# Editing a minibinder against a bacterial ABM domain-containing protein

Target sequence: MTAGAGPTVICTYRVRRGREREFEALLACHWPALREAGLVTAELSQVYRGADETGKTVFVEIFTWRDAAAVEEAHRRAEVTALWRPMGALCEERLGRPAMEFPHVQRVTPRP

Starting binder, an 87-residue minibinder: MARRRRRRRRDARAKRNLKRLIRIAARWFEELFEEYGLDEEQREIRRKIRKLMAEADKLSPEELARAFFELFDEYDRIVEEYRRRRR

Structure prediction before any mutation:
């Protein structure tokens, strides 16, 4: 039983042209490494590939942290940072938007 | 004693994950360098990866990750330079 699950994050990755296969391979390792390290909930991540308004590749990854402390702990786990460094290197800023974005969100149920 | 045992298990798990990541990356390093015809670079990176994997048990997870960062950075520079020249 997980008491007080952490934030859900919507990760947006603006991947450099020609580096998409490399990035996708790293991304495929990412959530499983977080899960094995005990940093995320059991809810499987959702992963999407698409394009921004200029046609350039974007990846989106959605998952939920185990708790607020797991967010900080991830920065101290070598097996996690080993993924984050190359993932970031394969991304680029676009028109003033950062290469990667990690907004923390919460589920809402819109009501009339 | 319990704290030390949990730390050892965590470190062992972290290193297993790092070794897996390095093996996955090594495959695509090889494929890309072969595709580009960068034979000397391919042989050099292969040698460095073999050495790193042979020494991995003697390294902390942090040391292993740092060594991998350096290899990835080297690989990335070679790839980006090759692609720049082809523009």
């Amino acid at each position: 039983m997980t008491a007080g699950a952490g934030p859900t994050v919507i990760c947006t990755y603006r991947v450099r042209r020609g580096r998409e296969r490399e990035f996708e391979a790293l991304l495929a390792c990412h959530w499983p490494a977080l899960r094995e390290a005990g940093l995320v909930t059991a809810e499987l991540s959702q992963v999407y590939r698409g394009a921004d308004e200029t046609g350039k590749t974007v990846f989106v990854e959605i998952f939920t942290w185990r708790d607020a402390a797991a967010v900080e702990e991830a920065h101290r786990r070598a097996e996690v940072t080993a993924l984050w460094r190359p993932m970031g290197a394969l991304c680029e800023e676009r028109l003033g938007r950062p290469a990667m974005e990690f907004p923390h969100v919460q589920r809402v149920t819109p009501r009339p | 004693m319990a704290r030390r045992r949990r730390r050892r298990r965590r470190d062992a798990r972290a290193k297993r994950n790092l070794k897996r990541l390095i093996r996955i990356a090594a495959r695509w390093f090889e494929e890309l360098f072969e595709e580009y015809g960068l034979d000397e670079e391919q042989r050099e990176i292969r040698r460095k990866i073999r050495k790193l994997m042979a020494e991995a048990d003697k390294l902390s997870p942090e040391e292993l990750a740092r060594a991998f960062f350096e290899l990835f950075d080297e690989y990335d520079r070679i790839v980006e330079e090759y692609r720049r020249r082809r523009r």

The binder's first and third helices meet a mostly helical site on the target. It includes nonpolar A82, L83, P86 and L90, acidic E22, E36 and E79, and basic R19 and R85. All structures and effects of edits come from computer prediction, not measurement. Each trial is compared with the working design, the best so far.

## Trial 1: F to W at position 72

Q: Is this edit predicted to help binding, hinder it, or neither?

A: It hinders. In the third helix, W72 keeps phenylalanine's contacts with target P86 and L90 and adds A89, but binder W28 loses target L26. The larger ring may disturb the fit nearby.

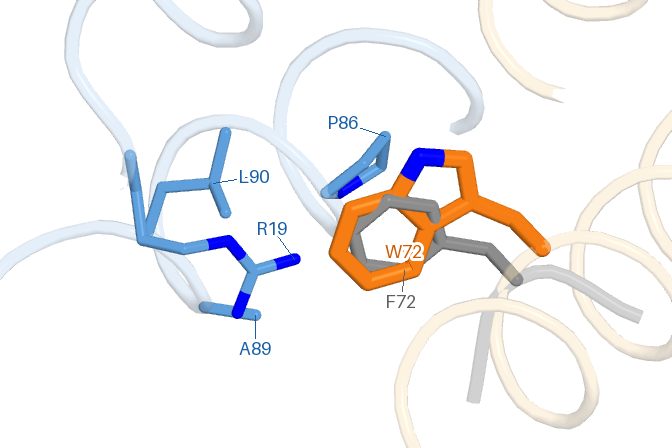
F to W at position 72 beside target P86, A89 and L90, with the old side chain gray, the new orange and target residues blue. These views use one predicted model apiece and draw its polar contacts as dashes; the text goes by what most predictions agree on, which may be fewer bonds.

## Trial 2: R to H at position 13, I to L at position 24

Q: Does this variant enhance predicted binding?

A: No, it reduces it. In the first helix, H13 only grazes target E36, which arginine lay against. L24 rests on target A25, whereas isoleucine brushed C29. Either edit could be responsible.

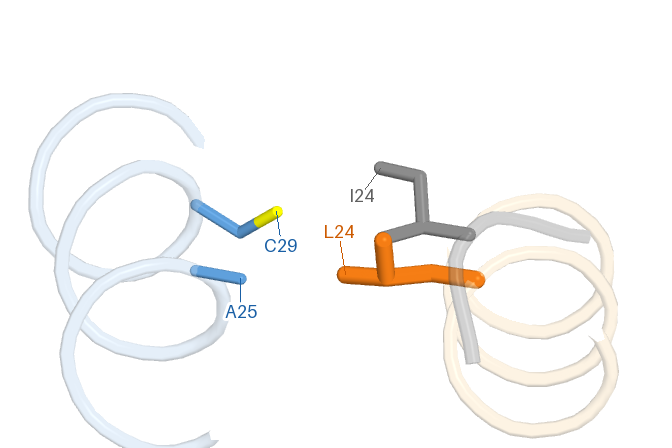
I to L at position 24, near target A25 and C29.

## Trial 3: L to Y at position 18, R to D at position 83

Q: Is binding estimated to strengthen, weaken or hold?

A: It weakens greatly, with no reliable pose. In the working design, L18 lies against target E79, and R83 hydrogen-bonds to the backbone of target G18. Tyrosine may be too bulky, but its effect cannot be separated from aspartate's.

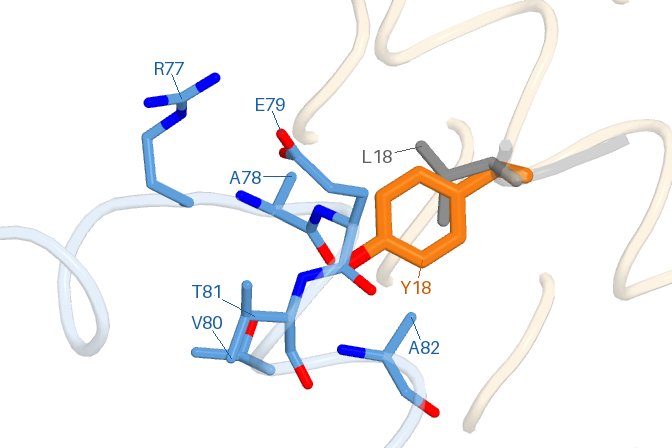
L to Y at position 18, overlaid on the earlier pose near target A78, E79 and A82.

## Trial 4: Y to I at position 75

Q: What is the predicted verdict: help, hindrance or neither?

A: A large hindrance. Y75, in the third helix, lies against target E22 and hydrogen-bonds to it. Isoleucine makes no lasting contact, and binder contacts with target E36 and L26 also vanish. Tyrosine's reach and hydroxyl probably both matter.

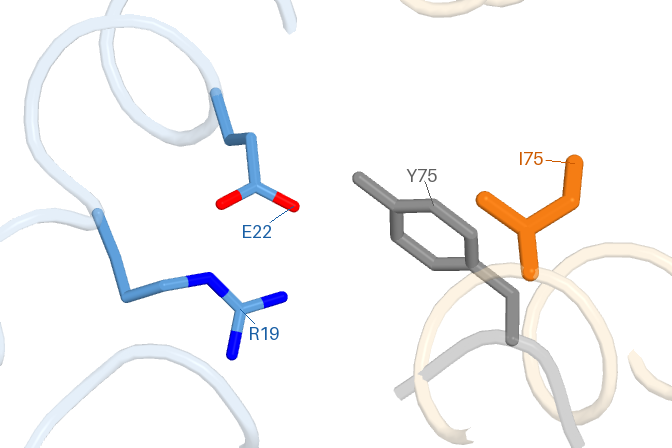
Y to I at position 75, near target R19 and E22.

## Trial 5: L to I at position 21

Q: Does this edit enhance modelled binding?

A: No, it reduces it. I21 keeps target L83 but loses A82, which binder F68 picks up. Other binder contacts with target A25 and L90 disappear, as does binder Y75's hydrogen bond. Branching closer to the backbone seems to unsettle the fit.

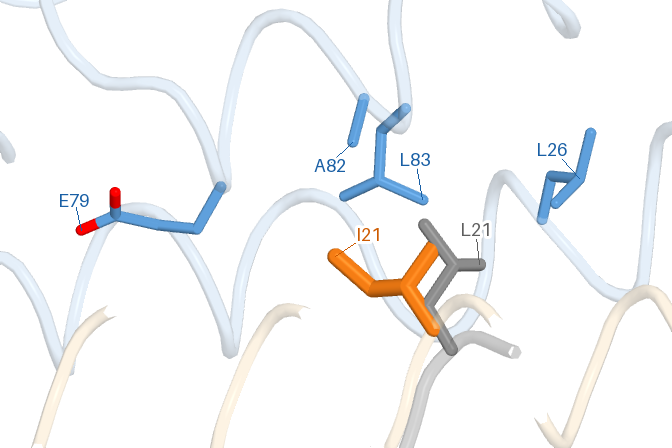
L to I at position 21, near target A82 and L83.

## Trial 6: F to S at position 72

Q: By the computed estimate, does this strengthen, weaken or preserve binding?

A: It weakens it sharply, and the binder's placement becomes uncertain. Small, polar serine presumably cannot cover target P86 and L90 as phenylalanine does.

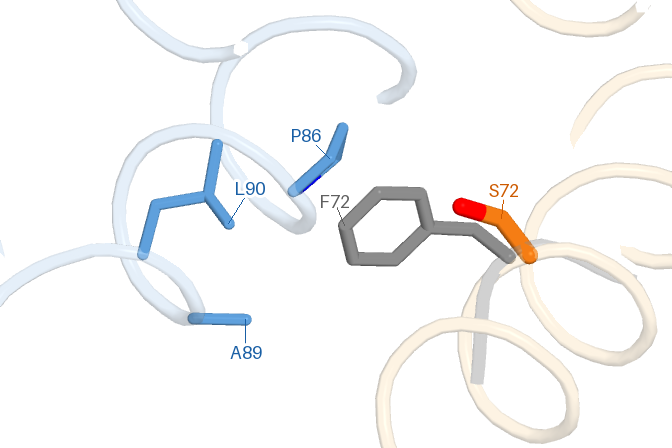
F to S at position 72, overlaid on the earlier pose near target P86, A89 and L90.

## Trial 7: R to M at position 83

Q: Is methionine an expected help or hindrance to binding?

A: Neither, really, so arginine stays. M83, near the binder's end, lies against target G18 and R19. Losing the hydrogen bond to that loop may be offset by removing a positive charge beside target R19.

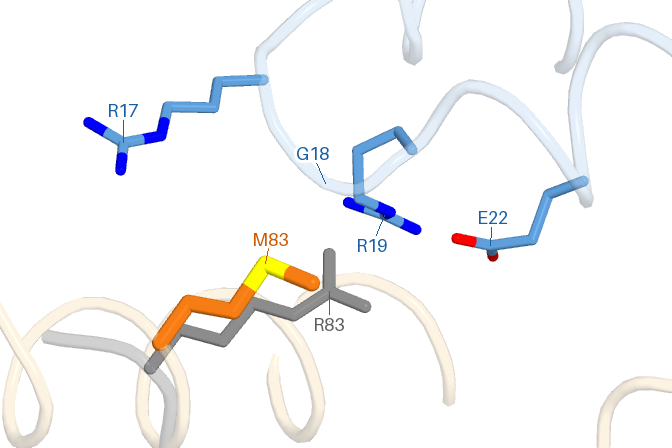
R to M at position 83, near target G18 and R19.

## Trial 8: A to V at position 14, A to G at position 65

Q: Do these edits enhance predicted binding?

A: No, they greatly reduce it. V14 touches target E79 as alanine does. G65 loses target A78 and only skims A82, while binder R20 loses its salt bridge to target E36. Glycine can destabilize a helix and valine may crowd, but neither is tested alone.

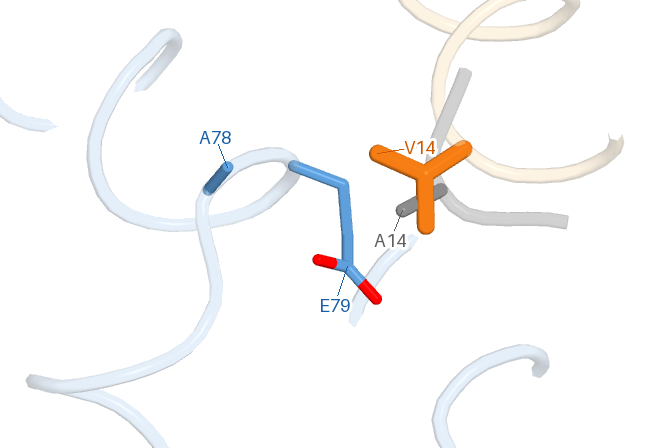
A to V at position 14, near target A78 and E79.

## Trial 9: A to R at position 14, L to I at position 18

Q: What is the best estimate of this pair's effect on binding?

A: It weakens it. R14 adds a salt bridge to target E79, and I18 extends from E79 to A78 and A82. Binder L21 and F68 also gain contacts, but binder R13 and R20 leave target E36, and binder F72 leaves target L90. These losses may outweigh the gains.

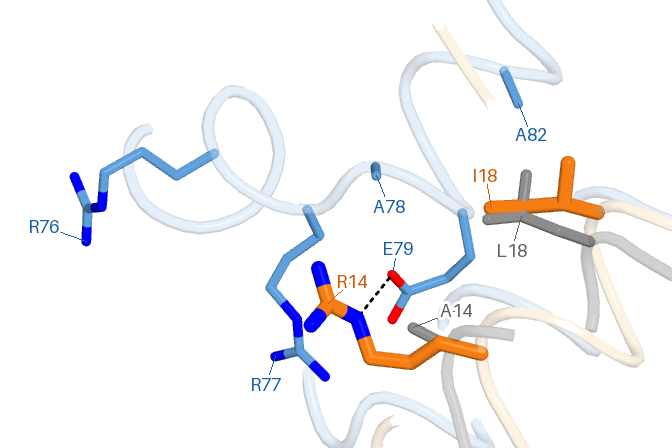
A to R at position 14 and L to I at position 18, near target A78, E79 and A82.

## Trial 10: A to S at position 65

Q: Does the prediction make serine a help or a hindrance?

A: A hindrance. S65 touches target A78 just as alanine does, so the contacts offer no explanation. Serine's polarity or weaker helix preference may contribute.

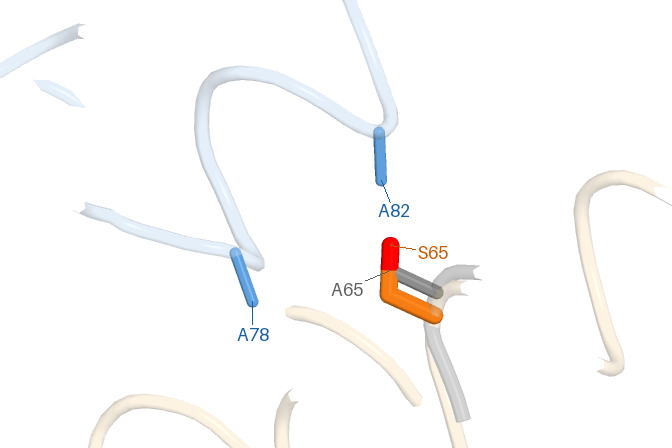
A to S at position 65, near target A78 and A82.

## Trial 11: L to F at position 18, P to S at position 61

Q: Is this variant expected to enhance binding?

A: No, it reduces it greatly, leaving no dependable pose. Binder P61 is only at the fringe of target A78. A second poor result with a ring at position 18 suggests crowding near target E79, though both involve another edit.

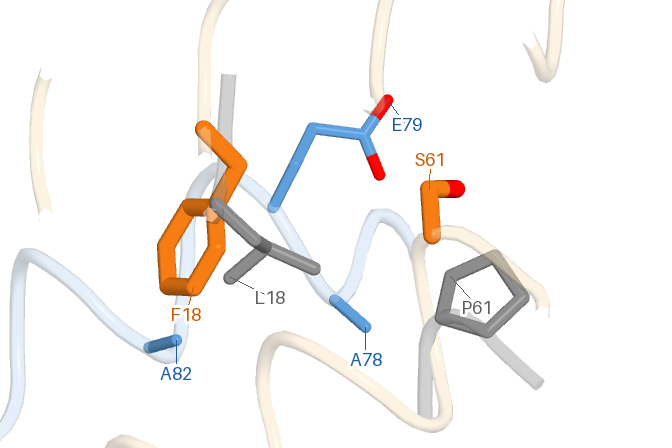
L to F at position 18 and P to S at position 61, near target A78, E79 and A82.

## Trial 12: R to T at position 83

Q: Does threonine strengthen, weaken or preserve estimated binding?

A: It roughly preserves it, and arginine stays. T83 has no stable target contact, while binder L32 gains target E22 and binder D76 gains a salt bridge to target R16. The hydrogen bond from position 83 appears dispensable.

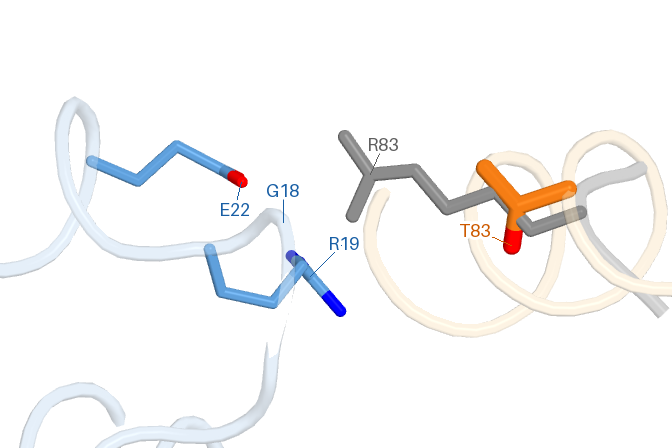
R to T at position 83, near target G18 and R19.

## Trial 13: F to A at position 72, Y to W at position 75

Q: What is the computed verdict on this pair?

A: A large hindrance, with no trustworthy pose. Alanine removes the ring covering target P86 and L90, and tryptophan removes the hydroxyl facing target E22. Either loss could suffice.

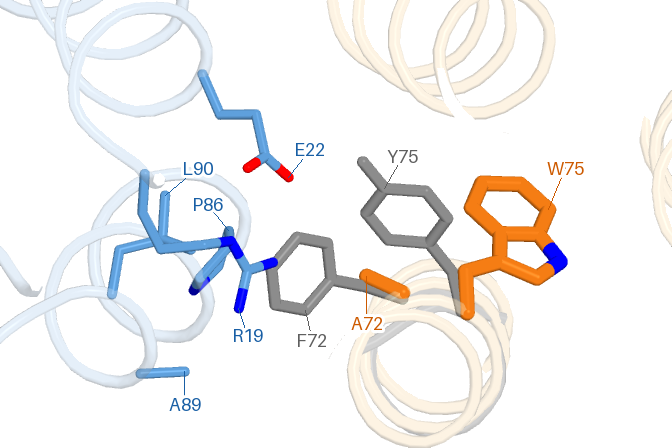
F to A at position 72 and Y to W at position 75, overlaid on the earlier pose near target E22, P86 and L90.

## Trial 14: L to K at position 21

Q: Does lysine enhance predicted binding?

A: No, it reduces it sharply, and no clear pose emerges. Burying a charge against nonpolar target A82 and L83, where leucine sits, is probably costly.

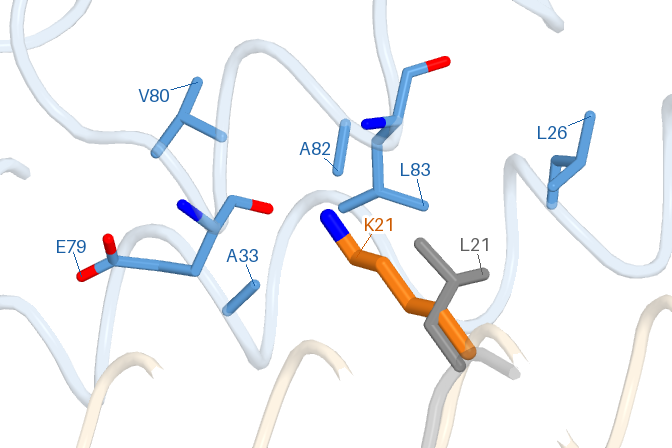
L to K at position 21, overlaid on the earlier pose near target A82 and L83.

## Trial 15: F to V at position 69

Q: Is valine estimated to strengthen, weaken or preserve binding?

A: It strengthens it, and V69 joins the working design. This third-helix residue keeps target A82 and R85 but gives up T81. Binder F72 shifts from target L90 to A89, and binder Y75 loses packing against target E22. The contacts show no obvious gain, though the smaller side chain may relieve crowding.

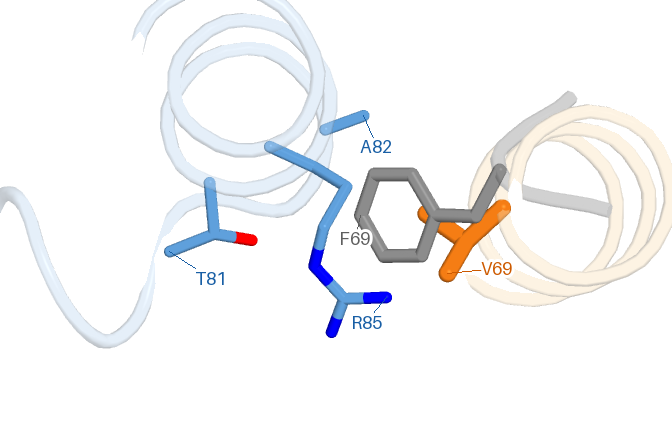
F to V at position 69, near target T81, A82 and R85.

## Trial 16: W to L at position 28, F to W at position 72

Q: Are these edits a predicted help, a hindrance, or neither?

A: A large hindrance, and the pose is uncertain. In the working design, W28 touches target E22 and L26, and F72 touches target P86 and A89. W72 already fares worse alone, making it a suspect here.

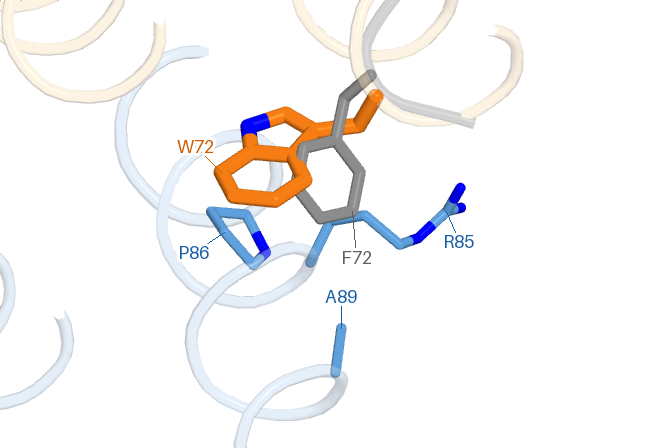
F to W at position 72, overlaid on the earlier pose near target R85, P86 and A89.

## Trial 17: W to L at position 28, D to E at position 73

Q: Does this variant enhance computed binding?

A: Yes, and both edits join the working design. L28 keeps target E22 but loses L26, while the longer E73 retains the salt bridge to target R85. Binder N17, I24 and L32 gain packing on target E36, C29 and E22 respectively, and binder F72 leaves target A89. The first helix may settle better without tryptophan, but neither edit can be credited alone.

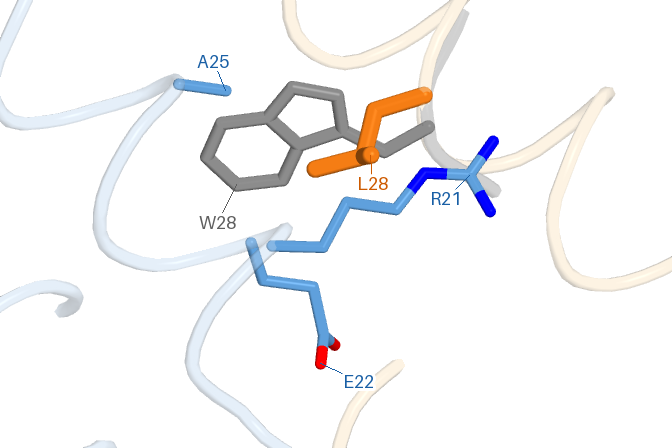
W to L at position 28 near target R21, E22 and A25, with the old binder overlaid on the new pose.

## Trial 18: L to N at position 21, F to W at position 72

Q: What is the estimated effect on binding?

A: It weakens greatly, with no convincing pose. Polar asparagine replaces the leucine on target L83, and tryptophan enlarges the ring on target P86 and L90. Both positions resist earlier substitutions, so either may be responsible.

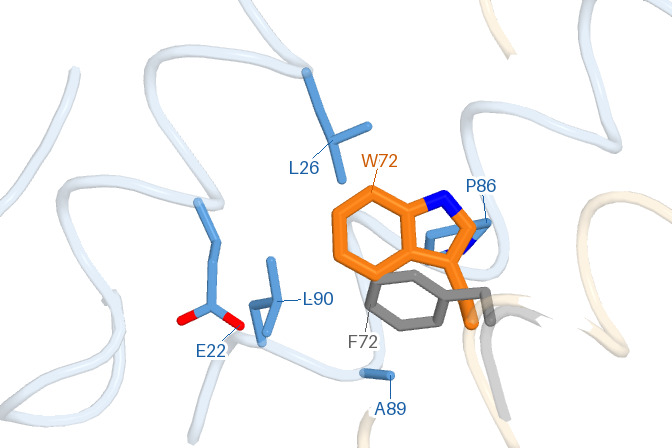
F to W at position 72, overlaid on the earlier pose near target P86, A89 and L90.

## The final design

The best design comes from trial 17 and carries W to L at position 28, F to V at position 69 and D to E at position 73. It is predicted to bind far better than the start, with a confidently modelled interface.

Final sequence: MARRRRRRRRDARAKRNLKRLIRIAARLFEELFEEYGLDEEQREIRRKIRKLMAEADKLSPEELARAFVELFEEYDRIVEEYRRRRR

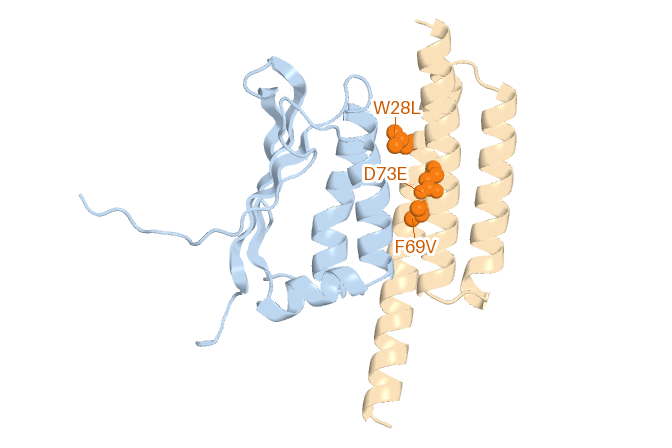
The final complex, with the target pale blue, the binder pale orange and the changed side chains as orange spheres.

## What this target wants

The predictions favor three binder anchors: L21 on target L83, F72 on target P86 and L90, and Y75 hydrogen-bonded to target E22. They also favor small nonpolar residues facing target A78 and A82, namely binder A65 and V69, and the pairing of L28 with E73.

The preferred design meets target arginines with acids: binder E35 pairs with R21, E73 with R85, D76 with R19, and E80 with R16 and R19. Binder position 83 tolerates arginine, methionine or threonine.

The predictions argue against polar residues or isoleucine at binder position 21, larger or smaller residues at 72, losing tyrosine at 75, serine at 65 and, less certainly, rings at 18. Here, fit appears to matter more than added contacts.